# Reading a minibinder's interface with TusD

The starting design is a 94-residue minibinder that lays a short strand alongside the last strand of its target and rests helices against the neighbouring surface. That target is TusD, a sulfurtransferase complex subunit from Gammaproteobacteria.

Target sequence: MKVLVIVNHAPWGGTLGLTALRLSRAMAADGLQLAAVFFREEGVYQCQPGRTSDAGTPDLATAWGELARECGVPLLLCSSASQRRLPSPPANDFREAGLAEVFELMEGCDRVVSF

Starting design: GPHKPGGIGIISKDNDPSFLQFLMRALKPISLEQIAELMKKYPKDKKKLKKLEKIKEVAESYKKLDIKNEADFQKFFKEVVQPIDLFVIENPNN

Structure prediction before any mutation:
């Protein structure tokens, strides 16, 4: 089973980013194939180190990076959202992706889960 | 600011409930952990602790077999996960 995770929410103002991270970890640990985690809209802010979660969680950008390195999960930022919202291209475990790459990933997945 | 309480969206190529049951099996412990973390933030606030305990009790009442379709799963998410998110929104960390 191949799954795409989409994150639309920032690392602040709610717990959906944290929930997405913990669910992604659980899926990877259970041996489900995570095609990628794709960050859209305010979700692109998940890539920024030092952003504070309201739930007192650890730095989400660091935690996403650990998942990517440990499990080989690509962390993709929507190119248009990244360019509008972030001051510079990501310099960590995240990379920009265009619509063509994302549509191809979605076609290859059995499930899409969005937060 | 753009404070957005949200939900979980699921798109599946089939109607097999096993994935929804997996999601509930994963999200129930995650939700209980989130509740526990929030309870540590407000150890002396009886009103907030009572509200969090009610959500915990609802979460503990759910079993994976209760989830047989997306409507069942969305009810679990609405009764457990979204109230936790709403609690965080209503009680900002300053």
């Amino acid at each position: 089973m191949k799954v795409l995770v989409i994150v639309n929410h920032a690392p602040w103002g709610g717990t959906l980013g944290l929930t997405a991270l913990r669910l992604s970890r659980a899926m990877a640990a259970d041996g489900l194939q995570l095609a990628a985690v794709f960050f859209r809209e305010e979700g692109v802010y998940q890539c920024q180190p030092g952003r504070t979660s309201d739930a007192g969680t650890p730095d989400l950008a660091t935690a996403w990076g650990e998942l990517a390195r440990e499990c080989g999960v690509p962390l993709l930022l929507c190119s248009s959202a990244s360019q509008r919202r972030l001051p510079s291209p990501p310099a960590n475990d995240f990379r920009e992706a265009g619509l063509a790459e994302v549509f191809e990933l979605m076609e290859g997945c059995d499930r899409v889960v969005s937060f | 600011g753009p404070h957005k309480p949200g939900g979980i969206g699921i798109i599946s190529k089939d109607n097999d409930p096993s994935f929804l049951q997996f999601l509930m099996r994963a999200l129930k412990p995650i939700s209980l952990e989130q509740i526990a973390e929030l309870m540590k933030k407000y150890p002396k606030d009886k009103k907030k602790l009572k509200k969090l305990e009610k959500i915990k009790e609802v979460a503990e009442s759910y079993k994976k077999l209760d989830i047989k379709n997306e409507a069942d799963f969305q009810k679990f998410f609405k009764e457990v996960v979204q109230p936790i998110d709403l609690f965080v929104i209503e009680n900002p960390n300053n």

Binder G9, I11 and K13 pair backbone to backbone with target S114, V112 and D110. The binder's first helix covers a hydrophobic patch around target L23 and M27, while its third helix reaches target T15 and L16. All structures and outcomes here come from computation, not measurement.

Each variant adds mutations to the incumbent, the best binder design so far, and they carry forward only if it takes over.

## The helical face and the loop after the strand

Q: Binder Q34 hydrogen-bonds to target T19, while K48 has no lasting contact. What do Q34→H and K48→L do?

A: They are predicted to improve binding, and this variant becomes the incumbent. H34 lies against target L18 and T19 and hydrogen-bonds to R22. L48 stays off the interface, so the histidine ring is the likelier contributor, though it is not tested alone.

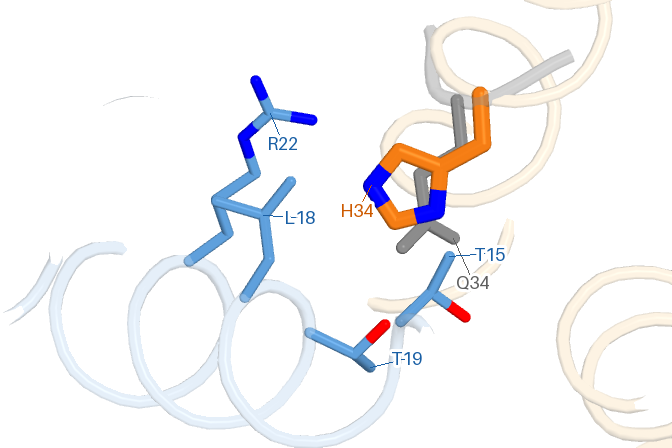
Q34→H, with the old side chain gray, the new one orange, and target T15, L18, T19 and R22 blue. These views use one predicted model apiece and draw its polar contacts as dashes; only those that persist from model to model count as bonds in the text.

Q: Binder F22 rests on target M27, D30 and L32, and binder I30 on target T19, R22 and L23. How do F22→R and I30→K fare?

A: They are predicted to be severely damaging. No reliable pose emerges, but placing positive charges on a largely hydrophobic surface is probably costly.

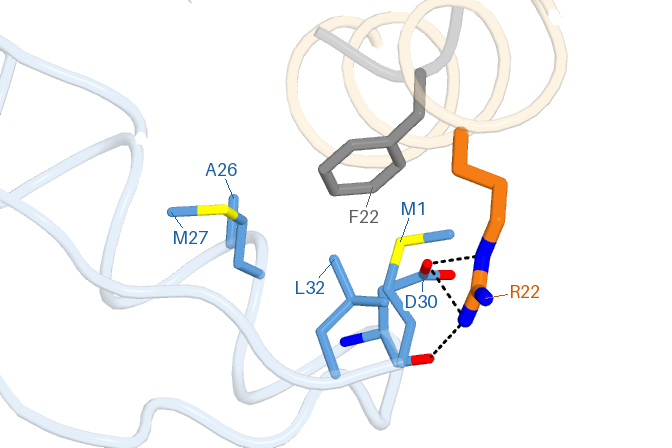
F22→R beside target M27, D30 and L32.

Q: Binder K13 bonds to the backbone of target E107, C109 and D110, and binder D85 to that of target T15 and L16. What follows from K13→T and D85→L?

A: The variant is predicted to bind far more weakly. T13 holds only target D110, and L85 touches target T15, L16 and T19 without hydrogen bonds. Added hydrophobic contact apparently cannot replace the lost polar ones.

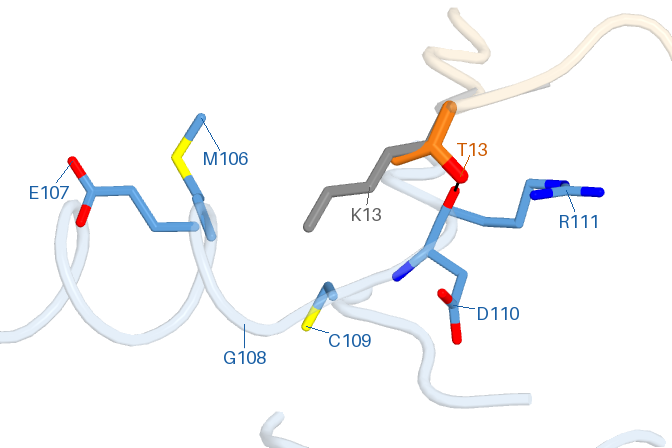
K13→T beside target E107, C109 and D110.

Q: What about the gentler I30→V and D85→N, where isoleucine covers target T19, R22 and L23, and aspartate bonds to target T15 and L16?

A: These are predicted to weaken binding. V30 no longer reaches target L23, and N85 loses the bond to target L16. Reach may matter, as may a negative charge near the start of a target helix.

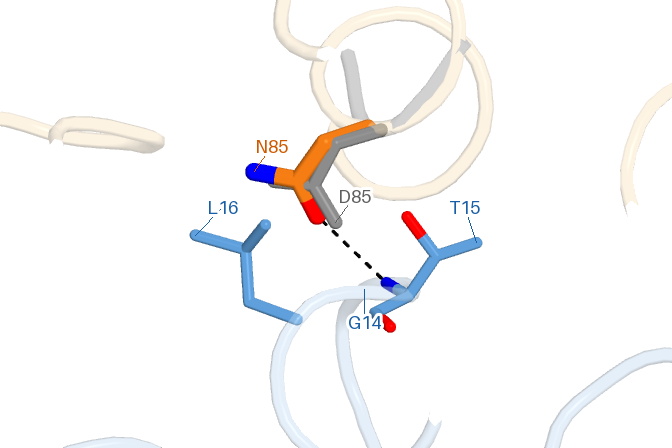
D85→N beside target G14, T15 and L16.

Q: Binder P2 has no regular partner, and binder A26 grazes target L23 and A26. What do P2→E and A26→V bring?

A: They are predicted to destabilize the complex. V26 sits more fully against the same target residues, so the contacts do not explain the result.

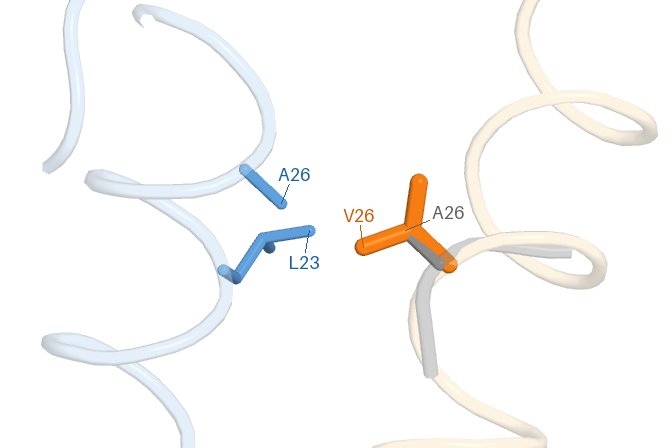
Binder A26→V beside target L23 and A26.

Q: Binder L27 leans on target L23, and binder I89 skims target G13 and G14. How do L27→K and I89→M fare?

A: They are predicted to impair binding greatly, and the binder's placement becomes uncertain. Burying lysine against leucine seems a likelier cause than the peripheral methionine.

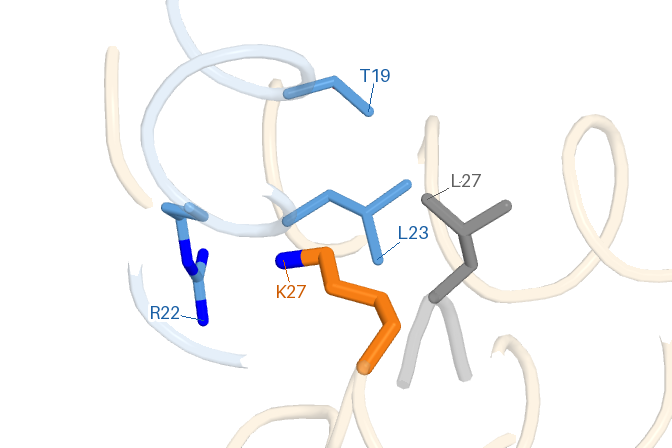
L27→K beside target T19, R22 and L23.

Q: Binder K13 grips target E107, C109 and D110, while binder F22 covers target M27, D30 and L32. What happens with K13→M and F22→L?

A: This variant is predicted to bind more weakly. M13 retains only target D110, and L22 only target L32. Losing either the lysine's amino group or the broad aromatic ring could account for it.

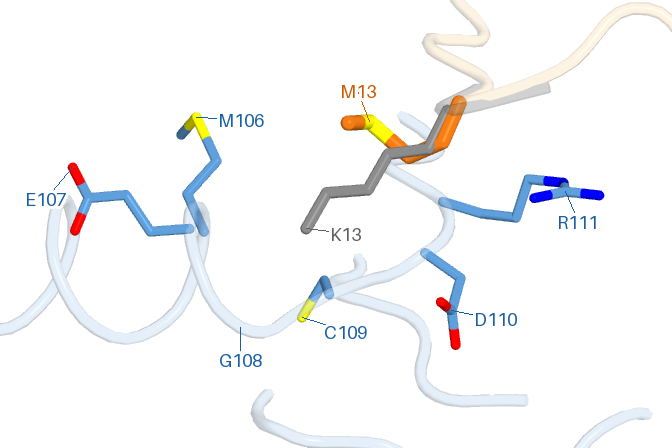
K13→M beside target E107, C109 and D110.

Q: What if that same lysine changes through K13→L, together with N93→R at a residue touching target D54?

A: The pair is predicted to be damaging. L13 merely brushes target C109, D110 and R111, and R93 finds no steady partner. Both losses may contribute.

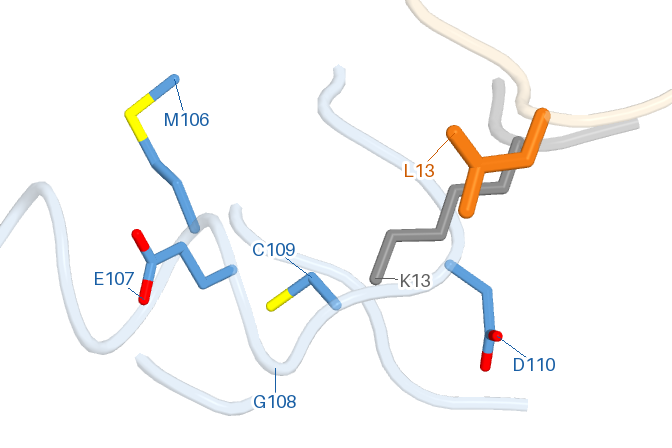
K13→L beside target E107, C109 and D110.

## The paired strand and its neighbours

Q: Binder I8 lies on target V113 and F115, and binder F19 nestles among target M1, V3, R111 and V113. What do I8→T and F19→Y do?

A: They are predicted to destabilize the complex markedly. T8 makes only glancing contacts, Y19 loses target V3 and V113, and binder K13 unpairs from target D110. Hydroxyl groups probably suit these nonpolar sites poorly.

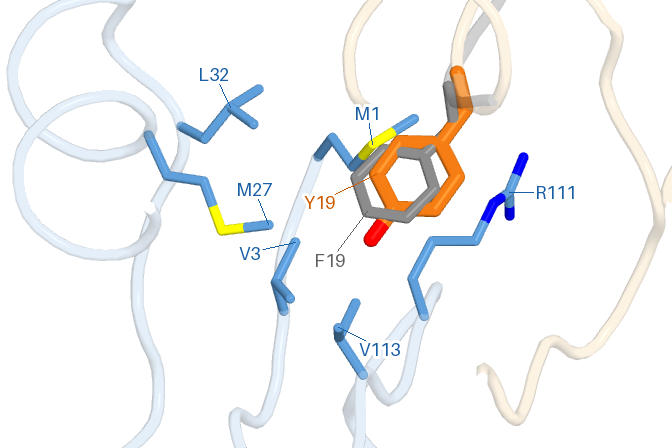
F19→Y beside target M1, V3, R111 and V113.

Q: Binder I11 pairs with and rests against target V112, while binder D14 forms a salt bridge with target R111. How do I11→K and D14→G fare?

A: They are predicted to strengthen binding, and both enter the incumbent. K11 keeps the backbone pairing, which needs no particular side chain, while G14 gives up the salt bridge. The contacts offer no clear reason for the gain.

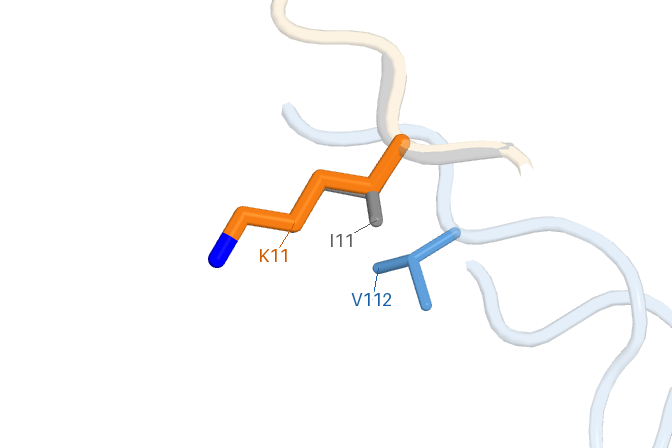
I11→K beside target V112.

Q: Binder G9 hydrogen-bonds through its backbone to target S114, and binder N15 has no stable contact. What comes of G9→E and N15→P?

A: The mutations are predicted to impair binding. E9 stays paired with target S114 but loses glycine's additional bond to it. That loss, or proline's stiffness, may outweigh a new salt bridge from binder D16 to target R111.

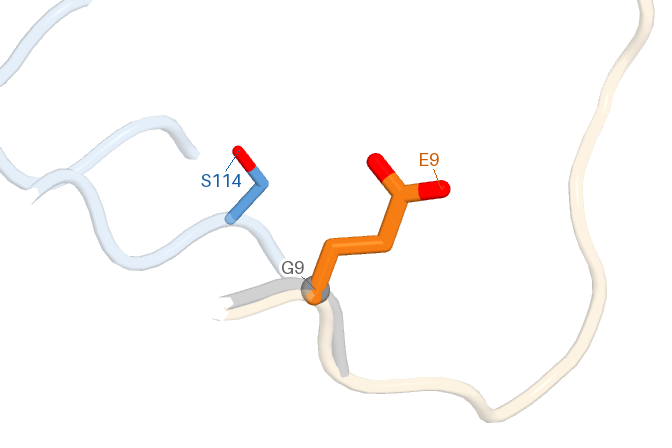
G9→E beside target S114.

Q: Suppose G9→E, opposite target S114, comes instead with L65→V, away from the interface?

A: This too is predicted to weaken binding. The additional bond to target S114 disappears again, suggesting that a side chain fits poorly here. Binder K41 also trades its salt bridge with target D54 for a bond to that residue's backbone.

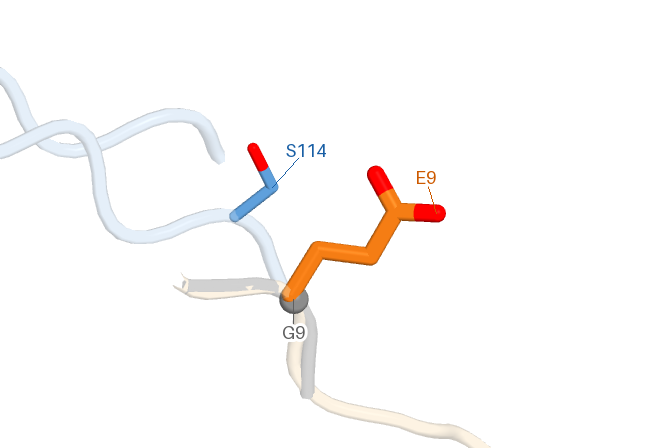
G9→E opposite target S114.

Q: Binder I10 grazes target V112, and binder K41 forms a salt bridge with target D54. What do I10→L and K41→N do?

A: They are predicted to be damaging. L10 meets target V113 and N41 bonds to the backbone of target A55. These gains may not repay the lost salt bridge and a lost bond between binder S12 and target R111.

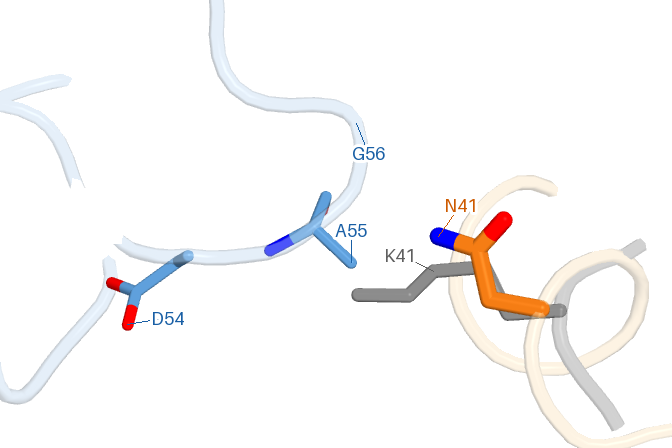
K41→N beside target D54, A55 and G56.

Q: What if I10→L, near target V112, accompanies K13→R, where lysine bonds to target E107, C109 and D110?

A: The variant is predicted to bind more weakly. L10 again meets target V113. R13 preserves the hydrogen bonds but, like every replacement tried here, loses close packing against target C109. Lysine's fit may matter beyond its charge, although L10 could be responsible.

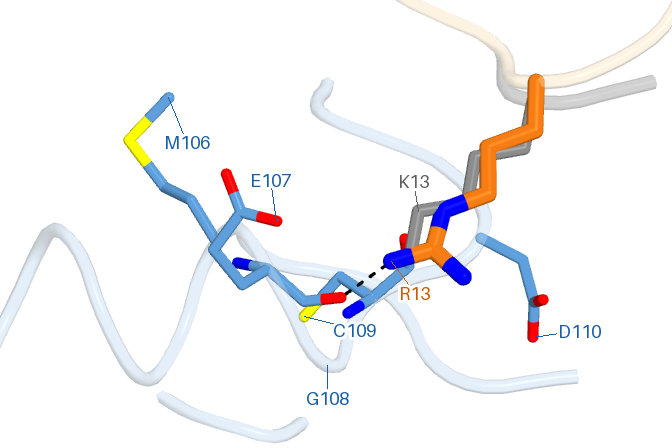
K13→R beside target E107, C109 and D110.

## Around the target's first helix and C-terminus

Q: Binder I84 lightly touches target T15. How does I84→V fare alongside G9→E, at the glycine bonded to target S114?

A: Together they are predicted to weaken binding sharply. E9 again keeps only the backbone pairing, V84 loses contact, and binder F77 leaves target F115. Disturbing both strand and third helix may explain the size of the drop.

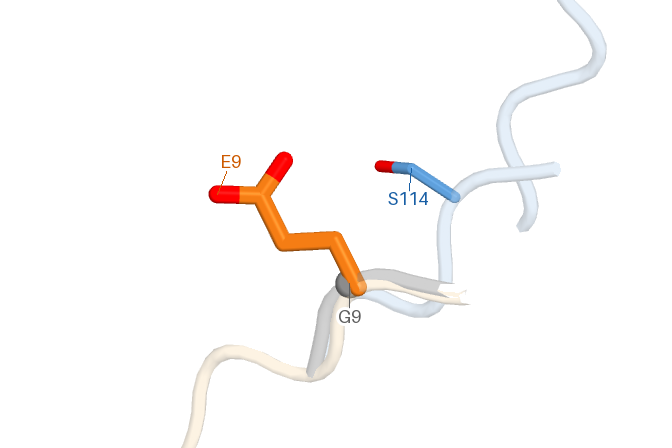
G9→E next to target S114.

Q: Binder D16 skims target R111, and binder F77 rests on target F115. What follows from D16→E and F77→K?

A: They are predicted to be highly damaging. E16 still only skims its partner, while K77 loses contact and binder I8, G9 and S12 each shed an interaction. The aromatic ring plausibly helps seat the strand.

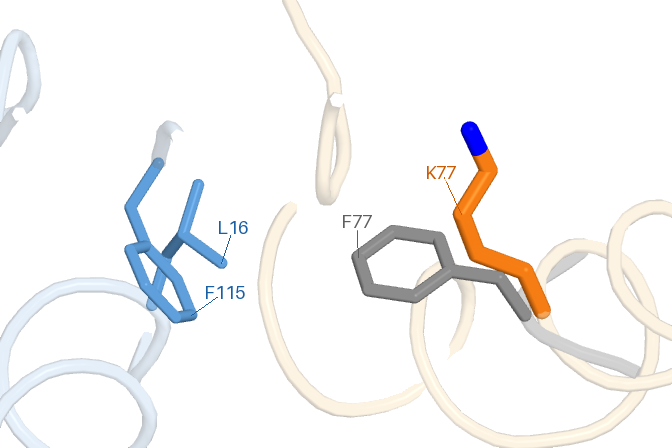
F77→K beside target L16 and F115.

Q: Binder S12 hydrogen-bonds to target R111, and binder H34 now leans on target L18. What do S12→G and H34→Y do?

A: They are predicted to be tolerated, with binding essentially unchanged, so the incumbent stays. Y34 spreads across target T15, L18, R22 and A55 and bonds to T15 and T19. Losses may offset this: G12 lacks serine's bond, binder I30 leaves target L23, and binder E33 loses its salt bridge to target R22.

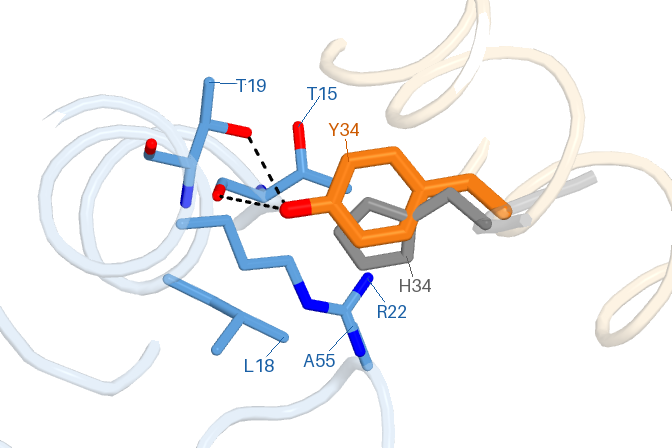
H34→Y beside target T15, L18, T19, R22 and A55.

## The whole interface

The best design overall carries Q34→H, K48→L, I11→K and D14→G. Its interface is modelled confidently, and it is predicted to bind much more tightly than the start.

Final design: GPHKPGGIGIKSKGNDPSFLQFLMRALKPISLEHIAELMKKYPKDKKLLKKLEKIKEVAESYKKLDIKNEADFQKFFKEVVQPIDLFVIENPNN

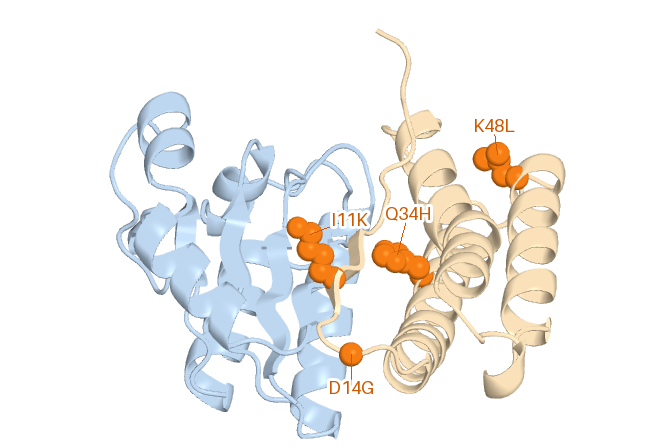
The final complex, with TusD pale blue, the binder pale orange, and side chains that differ from the start as orange spheres.

Because mutations come in pairs, preferences at single positions are inferences. The predictions favor a binder strand paired along target D110 to S114, with glycine at binder position 9 and lysine at 13. Position 11 accepts lysine, and the salt bridge from 14 appears dispensable.

They also favor a hydrophobic binder face: phenylalanines at 19, 22 and 77, and large aliphatic residues at 8, 27 and 30, covering target V3, L23, M27, V113 and F115. Around it, binder D85 suits the backbone near target T15, binder K41 complements target D54, and a polar ring at binder position 34 fits against target L18. The changes to avoid, by these predictions, are adding charges or hydroxyls to the hydrophobic face, shrinking its side chains, and replacing binder G9, K13 or D85.